The target is a GST N-terminal domain-containing protein from Myxococcota.

Target sequence: MIIYGASWCGPCHQAAAYLKQRGVPFIEKDIEQDGGAAREMQAKLATAGMRGGSIPVLDVRGKVLVGFDERAVDRALGQAL

Starting antibody Fv, numbered sequentially along each chain: VH: EVKLDETGGGLVQPGRPMKLSCVASGFDFEEKRMNWVRQSPEKGLEWVAQILPEMLGYETYYSDSVKGRFTISRDDSKSSVYLQMNNLRAEDMGIYYCTSVVSYKTYWGQGTLVTVSA VL: DVVMTQTPLSLPVSLGDQASISCRSSQSLLTGSYGTLLHWYLQKPGQSPKLLIYKVSERASGVPDRFSGSGSGTDFTLKISRVEAEDLGVYFCSQESFMPPTFGGGTKLEIK

Predicted structure:
Amino acid sequence: MIIYGASWCGPCHQAAAYLKQRGVPFIEKDIEQDGGAAREMQAKLATAGMRGGSIPVLDVRGKVLVGFDERAVDRALGQAL
Amino acid sequence: EVKLDETGGGLVQPGRPMKLSCVASGFDFEEKRMNWVRQSPEKGLEWVAQILPEMLGYETYYSDSVKGRFTISRDDSKSSVYLQMNNLRAEDMGIYYCTSVVSYKTYWGQGTLVTVSA
Amino acid sequence: DVVMTQTPLSLPVSLGDQASISCRSSQSLLTGSYGTLLHWYLQKPGQSPKLLIYKVSERASGVPDRFSGSGSGTDFTLKISRVEAEDLGVYFCSQESFMPPTFGGGTKLEIK
């Protein structure tokens, strides 16, 4: 589980809090301060056929989600299972 | 190295428009979010507007005091950010700075003075 | 919005004194893995704010080691170990961990 975000991004913090509450291990990558993280995020969006344009971007076991939506996260976790 | 240079301030009558410009150098401007911050004796330092880079959709944000009157924009080919200020009020008076965060550090220009007087 | 409260508003000192300025935020500035974007600036008359300390405790380039920052969560301090004449002016704290960026009201460091 990877969260691509930034410190000032409220929904990025909400995603992290939700995953912590669920007990799901994750890594946060700062796309503003780490150019490698930004390129990694863009590559995953391109492979998924998505435009992006906002953060967070979540990688849920290979499934790429743009924005934080609890239902979308739960579906992605269920599909990976 | 990082330089931000604001221009376009001056004297303006209430209700009139003014456009500020900021030219940036010494960093990858197209990858950074840009801000306008103003300073007045009455309110101190006050964030005004922000524009995100292209990768984040050029999204814009405004303080409540300027929403609907001010528009932030950028031209990445000119390494420039702009603030279009419409319907200026006395409470908009102050020194306007453009700022950017580069490697966790906030950089400021020299500022441009906006005076609103009848 | 995160409210930044600075104390004192005015800090009269003699040259060579230690000075201490407090900045308190209305909510924790801890942001997990992203760090705490709490900064300190010095503004001299007729000049723009000059960055002194970023990320709570990191000195900006060219800033003397007599300046130090500390703190965590909601409570932050700037210390000057030996005040020099060039240190006089108005000090601001700011936070950029949450939108919108917000600023303290300032502390004027001045000679007694």
């Amino acid at each position: 589980m990877i969260i691509y975000g930034a410190s000032w991004c409220g929904p990025c913090h909400q995603a992290a809090a939700y995953l912590k509450q669920r007990g799901v291990p994750f890594i946060e990558k700062d796309i503003e301060q780490d150019g490698g993280a930004a390129r990694e995020m863009q590559a995953k969006l391109a492979t998924a056929g998505m435009r992006g344009g906002s953060i967070p971007v979540l990688d849920v076991r290979g499934k790429v989600l743009v924005g934080f939506d609890e239902r979308a996260v739960d579906r992605a976790l269920g599909q990976a299972l | 190295e990082v330089k931000l240079d604001e221009t376009g301030g001056g004297l303006v009558q209430p209700g009139r428009p003014m456009k500020l410009s900021c030219v940036a150098s010494g960093f990858d401007f197209e990858e950074k979010r840009m801000n306008w911050v103003r300073q007045s004796p009455e309110k101190g330092l006050e964030w005004v507007a922000q524009i995100l880079p292209e990768m984040l959709g050029y999204e814009t944000y405004y303080s409540d005091s300027v929403k609907g009157r001010f528009t932030i924009s950028r031209d990445d080919s000119k390494s420039s950010v702009y603030l279009q200020m419409n319907n200026l009020r006395a409470e908009d008076m102050g020194i306007y700075y453009c700022t950017s965060v580069v490697s966790y550090k906030t950089y400021w220009g020299q500022g441009t003075l906006v005076t609103v007087s009848a | 919005d995160v409210v930044m409260t600075q104390t004192p508003l005015s800090l009269p000192v003699s040259l060579g004194d230690q000075a201490s300025i407090s900045c308190r935020s209305s909510q924790s500035l801890l942001t997990g893995s992203y760090g705490t974007l709490l900064h300190w600036y010095l503004q001299k008359p007729g000049q723009s704010p000059k960055l002194l300390i970023y990320k709570v405790s990191e000195r900006a380039s060219g800033v003397p080691d007599r300046f130090s920052g500390s703190g965590s969560g909601t409570d932050f301090t700037l210390k000057i170990s030996r005040v020099e004449a060039e240190d006089l002016g108005v000090y601001f704290c700011s936070q950029e961990s949450f939108m919108p960026p917000t600023f303290g009201g300032g502390t004027k460091l001045e000679i007694k």

Every structure and every effect on binding described here was computed, and none was measured in an experiment.

The first variant changed heavy-chain Y to R at position 104, in CDR-H3, and light-chain G to A at position 32, in CDR-L1. It ranked worse than the starting design. Arginine kept the tyrosine's contact and backbone hydrogen bond with target Q33, while alanine only grazed target A16 and E28. Elsewhere, heavy-chain M55 lost touch with target M41. With so little change at the substituted positions, the contacts offered no clear explanation.

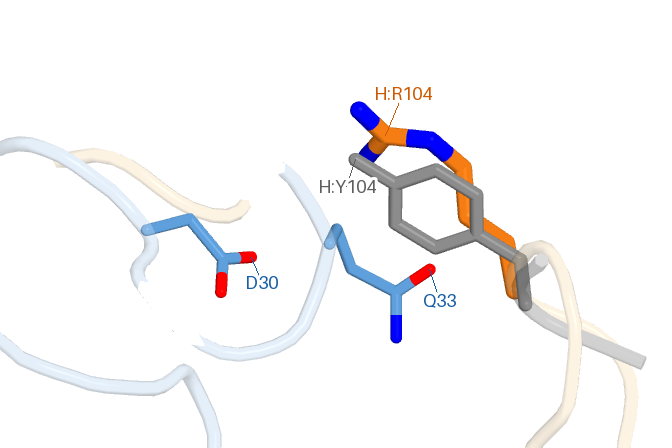
Heavy-chain Y to R at position 104, with the old side chain in gray, the new one in orange and target D30 and Q33 in blue. Throughout, dashed lines are the polar contacts of just the one model drawn; the text goes by what most predictions agree on, which may be fewer bonds.

The second variant, again built on the starting design, combined heavy-chain K to H at position 32, in CDR-H1, with heavy-chain Y to N at position 104. The pair was predicted to be harmful. Lysine had brushed target E32, whereas histidine made no lasting contact. Asparagine still lay against target Q33 but lacked the backbone hydrogen bond. Both side chains were shorter, and the lost reach may have mattered.

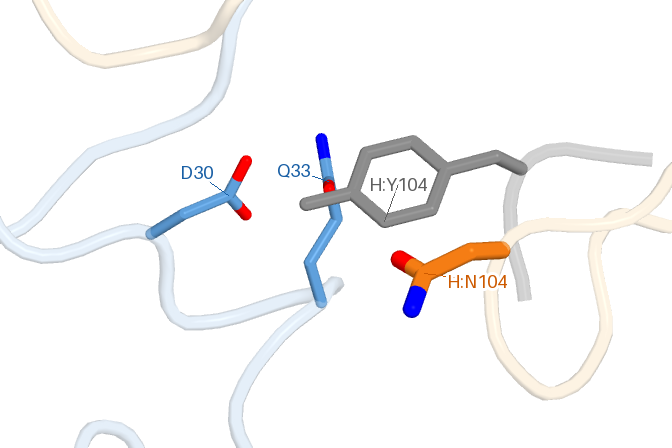
Heavy-chain Y to N at position 104, beside target D30 and Q33.

Next came two light-chain substitutions in CDR-L1, G to K at position 32 and Y to W at position 34. This variant came out behind the starting design in the prediction. Lysine reached target F26. Tryptophan covered the tyrosine's whole patch, target G5, A6, S7, H13, E28 and D30, and added contact with K29 and a hydrogen bond to E28. These gains left the result unexplained, a reminder that more contact need not mean a better fit.

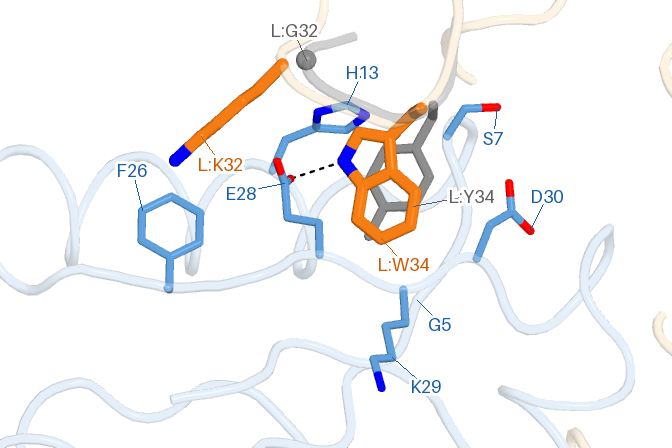
Light-chain Y to W at position 34 and G to K at position 32, with target residues including H13, F26, E28 and D30.

Heavy-chain G to N at position 57, in CDR-H2, was then tried with light-chain G to Y at position 32. The variant ranked better and became the best design so far. Asparagine stayed at the fringe, near target G52 and G53. Where glycine had offered no side chain, the new tyrosine rested against target A16 and K20, a helical surface whose methyl group and lysine stalk can suit an aromatic ring. That seemed the likelier source of the gain, although neither substitution was tested alone. Heavy-chain K32 also settled against target E32 and Q33, and heavy-chain Y104 now hydrogen-bonded to target D30 in place of Q33.

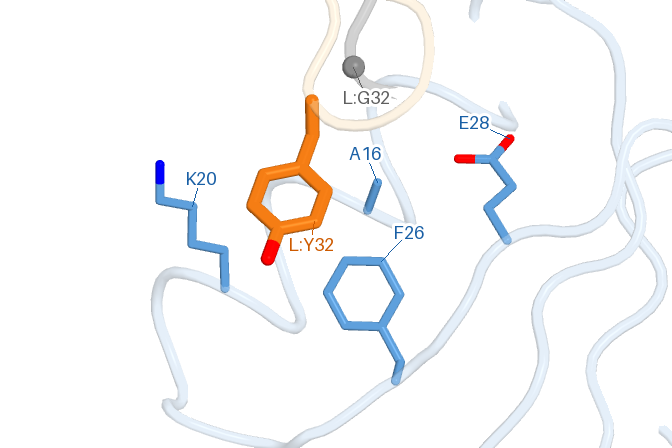
Light-chain G to Y at position 32, with target A16, K20, F26 and E28.

With both substitutions carried forward, the next variant made light-chain Y to V at position 34 and light-chain E to F at position 96, in CDR-L3. It ranked far worse. The tyrosine had spanned target A6, S7, H13, E28 and D30, hydrogen-bonding to E28 and the A6 backbone, but valine reached only S7. Phenylalanine, like the glutamate before it, merely skimmed target S7 and W8. Uncovering the tyrosine's patch was probably the main cost.

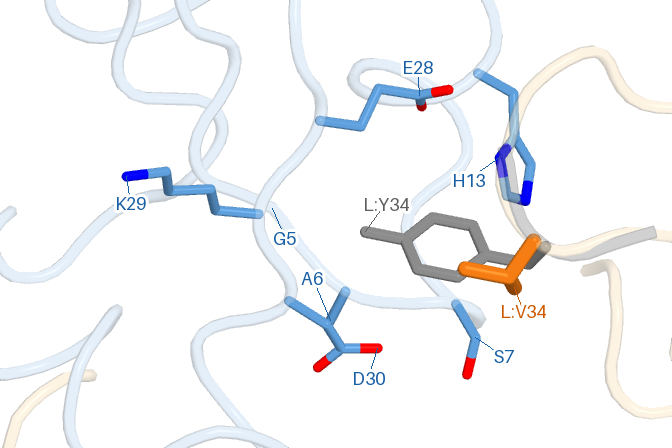
Light-chain Y to V at position 34, with target residues including A6, S7, H13, E28 and D30.

Heavy-chain K to L at position 32, together with heavy-chain L to W at position 52 in CDR-H2, was predicted to be harmful. Leucine kept contact with target E32 but lost Q33, and it had no positive charge to complement the glutamate. Tryptophan met target W8, as the original leucine had. However, nearby heavy-chain L56 left target W8, S54 and I55 for I31, suggesting that the bulkier ring had crowded it.

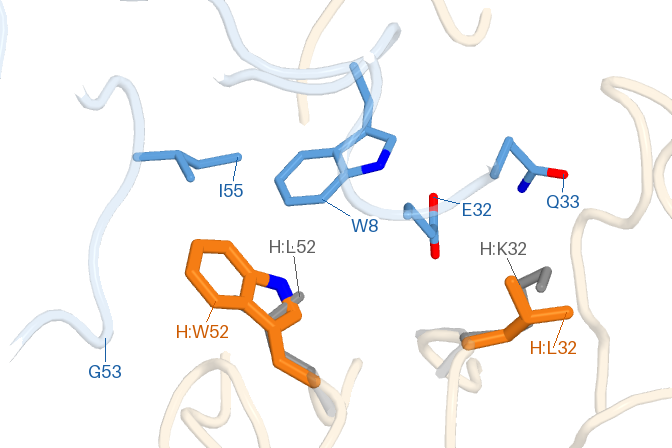
Heavy-chain K to L at position 32 and L to W at position 52, with target residues including W8, E32, Q33 and I55.

Another variant paired heavy-chain Y to P at position 104 with light-chain Y to H at position 34, and it came out far behind in the prediction. Proline gave up the tyrosine's contacts with target S7, D30 and Q33. Histidine hydrogen-bonded to target E28 and D30 but lost H13 and the bond to the A6 backbone. Heavy-chain K32 and R33 also lost contacts around target E32, so the disturbance appeared to spread beyond the substituted sites.

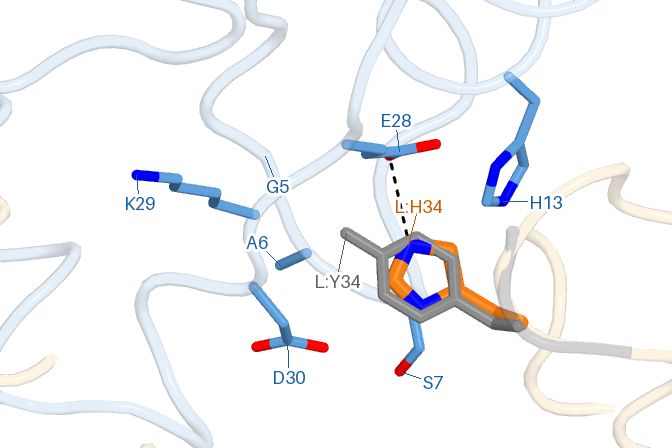
Light-chain Y to H at position 34, with target residues including A6, H13, E28 and D30.

Light-chain S to G at position 33 and light-chain Y to K at position 34 together ranked far worse than the best design so far. Glycine made a backbone hydrogen bond to target E28 but lacked the serine's side-chain contact. Lysine only grazed target S7 and D30. A positive charge might have seemed suited to this acidic patch, yet a flexible chain apparently could not replace a broad ring.

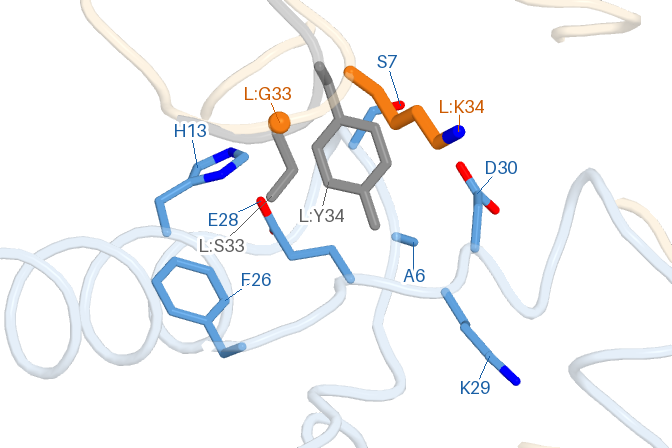
Light-chain Y to K at position 34 and S to G at position 33, with target residues including S7, E28 and D30.

The following variant changed heavy-chain E to K at position 31, in CDR-H1, and heavy-chain N to M at position 57. It came out ahead in the prediction, and both substitutions joined the best design so far. Methionine lay against target G53, which asparagine had only approached, and a flexible nonpolar chain can fit closely over a glycine's exposed backbone. At position 31, a glutamate near target E32 gave way to a lysine near target R39, trading one like-charge neighbor for another. Light-chain Y34 also lost its hydrogen bonds and its contact with target H13, so the contacts explained the gain only in part.

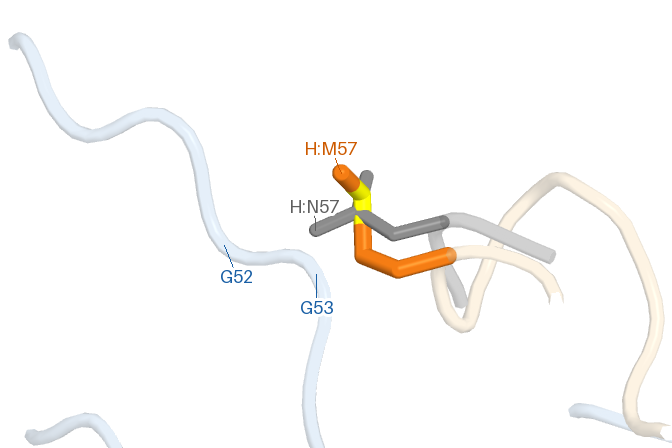
Heavy-chain N to M at position 57, beside target G52 and G53.

Light-chain S to T at position 33 was next combined with light-chain F to Y at position 98, in CDR-L3. The prediction put this variant behind. Threonine preserved the serine's side-chain hydrogen bond to target E28, though not the backbone one. Tyrosine kept the phenylalanine's contact with target H13 and added G10, while light-chain Y34 regained its hydrogen bonds. Nothing here clearly accounted for the decline.

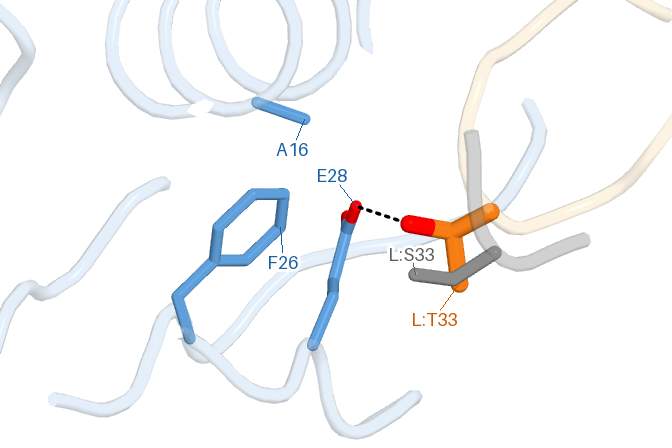
Light-chain S to T at position 33, with target A16, F26 and E28.

The same light-chain S to T at position 33, now with light-chain M to S at position 99, was predicted to be harmless but no improvement, and it was not kept. Threonine again bonded to target E28. Serine retained the methionine's contact with target W8 and added a hydrogen bond between the backbones, while heavy-chain R33 lost its salt bridge to target E32. Gains and losses may have cancelled. The result also hinted that the tyrosine at position 98 had been the liability in the previous variant.

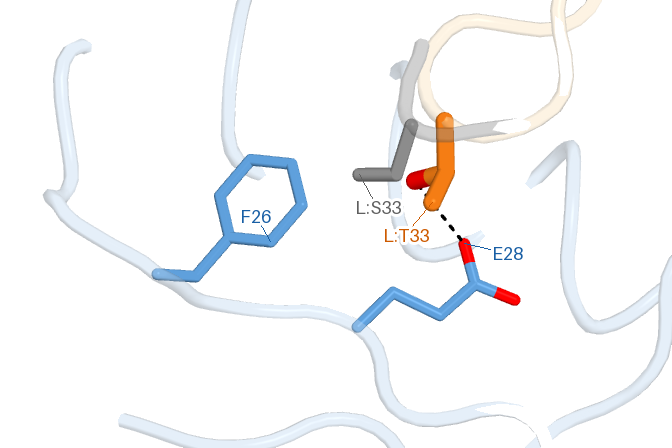
Light-chain S to T at position 33, beside target F26 and E28.

Heavy-chain Y to N at position 104 returned alongside light-chain T to P at position 31, in CDR-L1. This combination ranked far worse. Asparagine lost target S7 and the hydrogen bond to D30, keeping only a faint contact with Q33. Proline abandoned the threonine's contact with target H13, and neighboring light-chain Y32 shifted from target K20 to H13. Proline's constrained backbone may have reshaped the loop, compounding the loss of the heavy-chain ring.

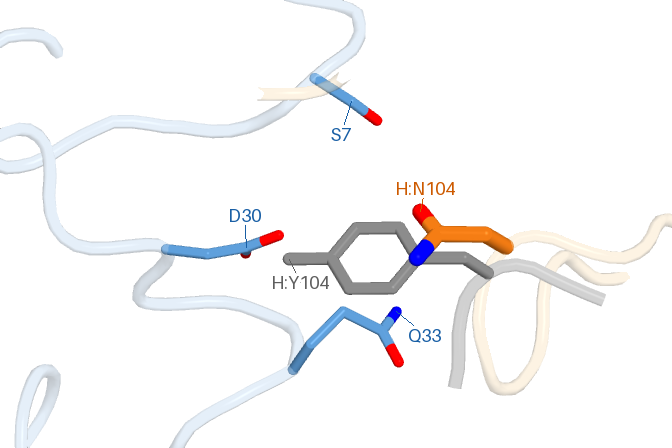
Heavy-chain Y to N at position 104, with target S7, D30 and Q33.

Heavy-chain P to F at position 53, in CDR-H2, and light-chain T to N at position 36, in CDR-L1, were together predicted to be helpful. Both were carried into the best design so far. Proline had made no stable contact, whereas phenylalanine reached target I31 and E32, offering a nonpolar face to the isoleucine. Position 36 stayed clear of the target, but light-chain Y34 recovered target H13 and its hydrogen bond to E28. The new ring was the most direct explanation, though an indirect effect of the asparagine remained possible.

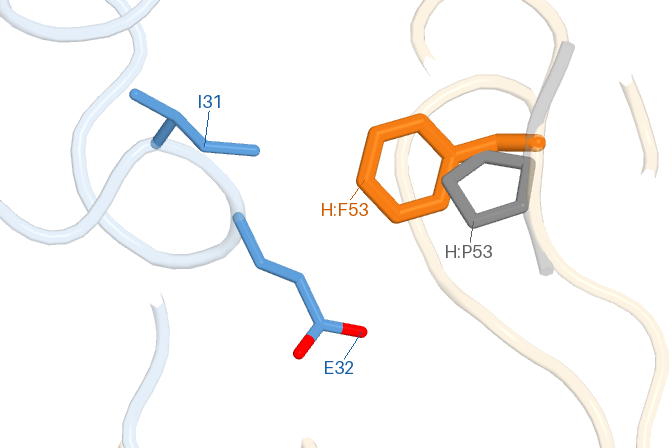
Heavy-chain P to F at position 53, beside target I31 and E32.

A variant with heavy-chain Y to S at position 104 and light-chain Y to F at position 34 ranked worse. Serine was left skimming target Q33, without the tyrosine's S7 contact or D30 hydrogen bond. Phenylalanine covered most of the old patch but lost target H13 and, lacking a hydroxyl, the bond to E28. Either loss could have contributed.

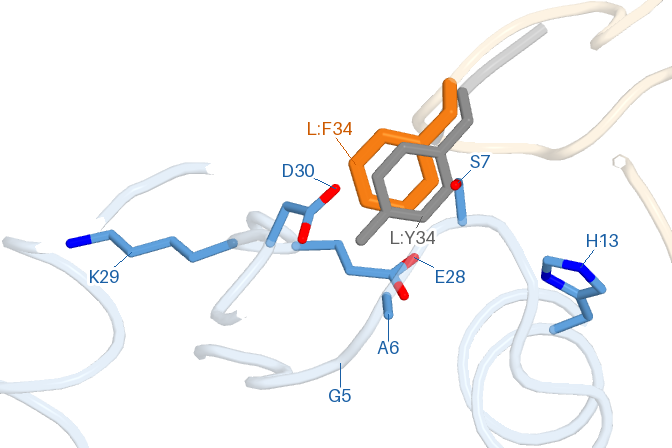
Light-chain Y to F at position 34, with target residues including S7, H13, E28 and D30.

Heavy-chain V to T at position 101, in CDR-H3, with light-chain S to T at position 33, came out about level in the prediction and was not adopted. Position 101 bonded to target Q33 through its backbone, which a similarly shaped side chain could leave undisturbed. At position 33, threonine supplied a hydroxyl to target E28 just as serine had.

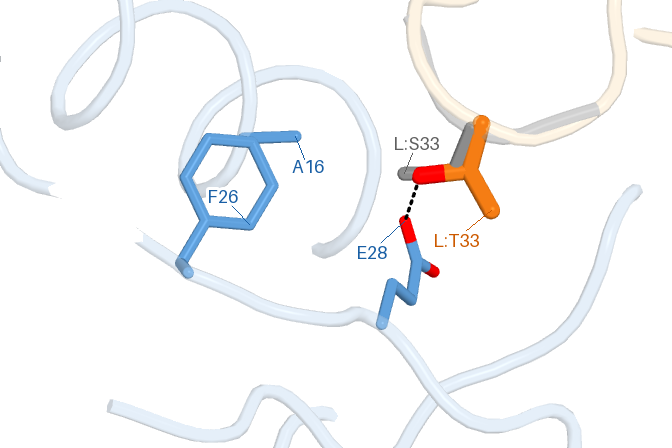
Light-chain S to T at position 33, shown with target A16, F26 and E28.

Heavy-chain K to R at position 32 and light-chain Y to H at position 34 were jointly predicted to be very harmful. Arginine kept the charge but lost the lysine's contact with target Q33 and its hydrogen bond to the E32 backbone. Histidine touched only target S7 and D30, giving up A6, H13 and E28. Charge and aromatic character apparently were not enough without the original shapes.

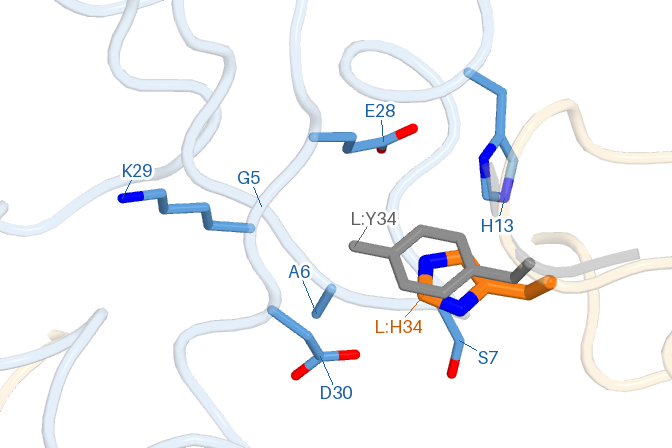
Light-chain Y to H at position 34, with target residues including S7, H13, E28 and D30.

Heavy-chain M to T at position 55, in CDR-H2, accompanied by heavy-chain Y to G at position 104, ranked worse. Methionine had nestled among target I31 and the helical residues A38, M41 and Q42, all of which the shorter threonine only grazed. Glycine lost the tyrosine's hold on target S7 and D30 and scarcely met Q33. Both substitutions probably left useful surface uncovered.

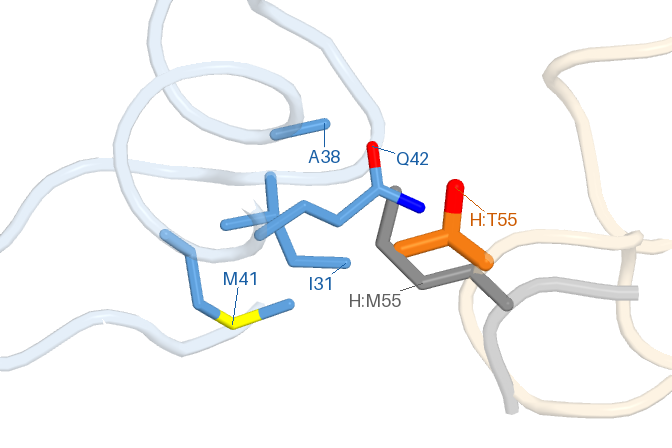
Heavy-chain M to T at position 55, with target I31, A38, M41 and Q42.

The best design overall ranked far better than the start and had a confidently predicted interface. It carried heavy-chain K31, F53 and M57 and light-chain Y32 and N36.

Final sequence: VH: EVKLDETGGGLVQPGRPMKLSCVASGFDFEKKRMNWVRQSPEKGLEWVAQILFEMLMYETYYSDSVKGRFTISRDDSKSSVYLQMNNLRAEDMGIYYCTSVVSYKTYWGQGTLVTVSA VL: DVVMTQTPLSLPVSLGDQASISCRSSQSLLTYSYGNLLHWYLQKPGQSPKLLIYKVSERASGVPDRFSGSGSGTDFTLKISRVEAEDLGVYFCSQESFMPPTFGGGTKLEIK

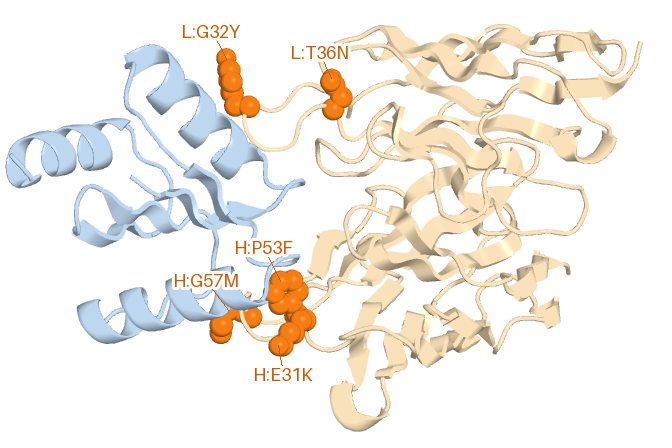
The final complex, with the target in pale blue, the binder in pale orange and the side chains that differ from the start as orange spheres.

For this target, the predictions favored tyrosine at two central positions. Light-chain Y34 covered target A6, S7, H13, E28 and D30 and hydrogen-bonded to E28, while heavy-chain Y104 met target S7 and Q33 and bonded to D30. Every variant replacing either ranked worse or far worse, although each also carried a second substitution.

Around them, the predictions favored large side chains where the start had made little contact: an aromatic ring at light-chain 32 against the target's A16 to K20 helix, another at heavy-chain 53 against target I31, and methionine at heavy-chain 57 over target G53. They also favored keeping the long heavy-chain M55 against target M41, the leucines at heavy-chain 52 and 56 beside target W8, and light-chain F98 beside target H13. Heavy-chain K32 and R33 supplied positive charge near target E32, and either serine or threonine served target E28 from light-chain 33.

The changes to avoid, on these predictions, were shrinking the tyrosines or heavy-chain M55, putting proline at heavy-chain 104 or light-chain 31, and adding bulk at already filled sites such as heavy-chain 52 and light-chain 34.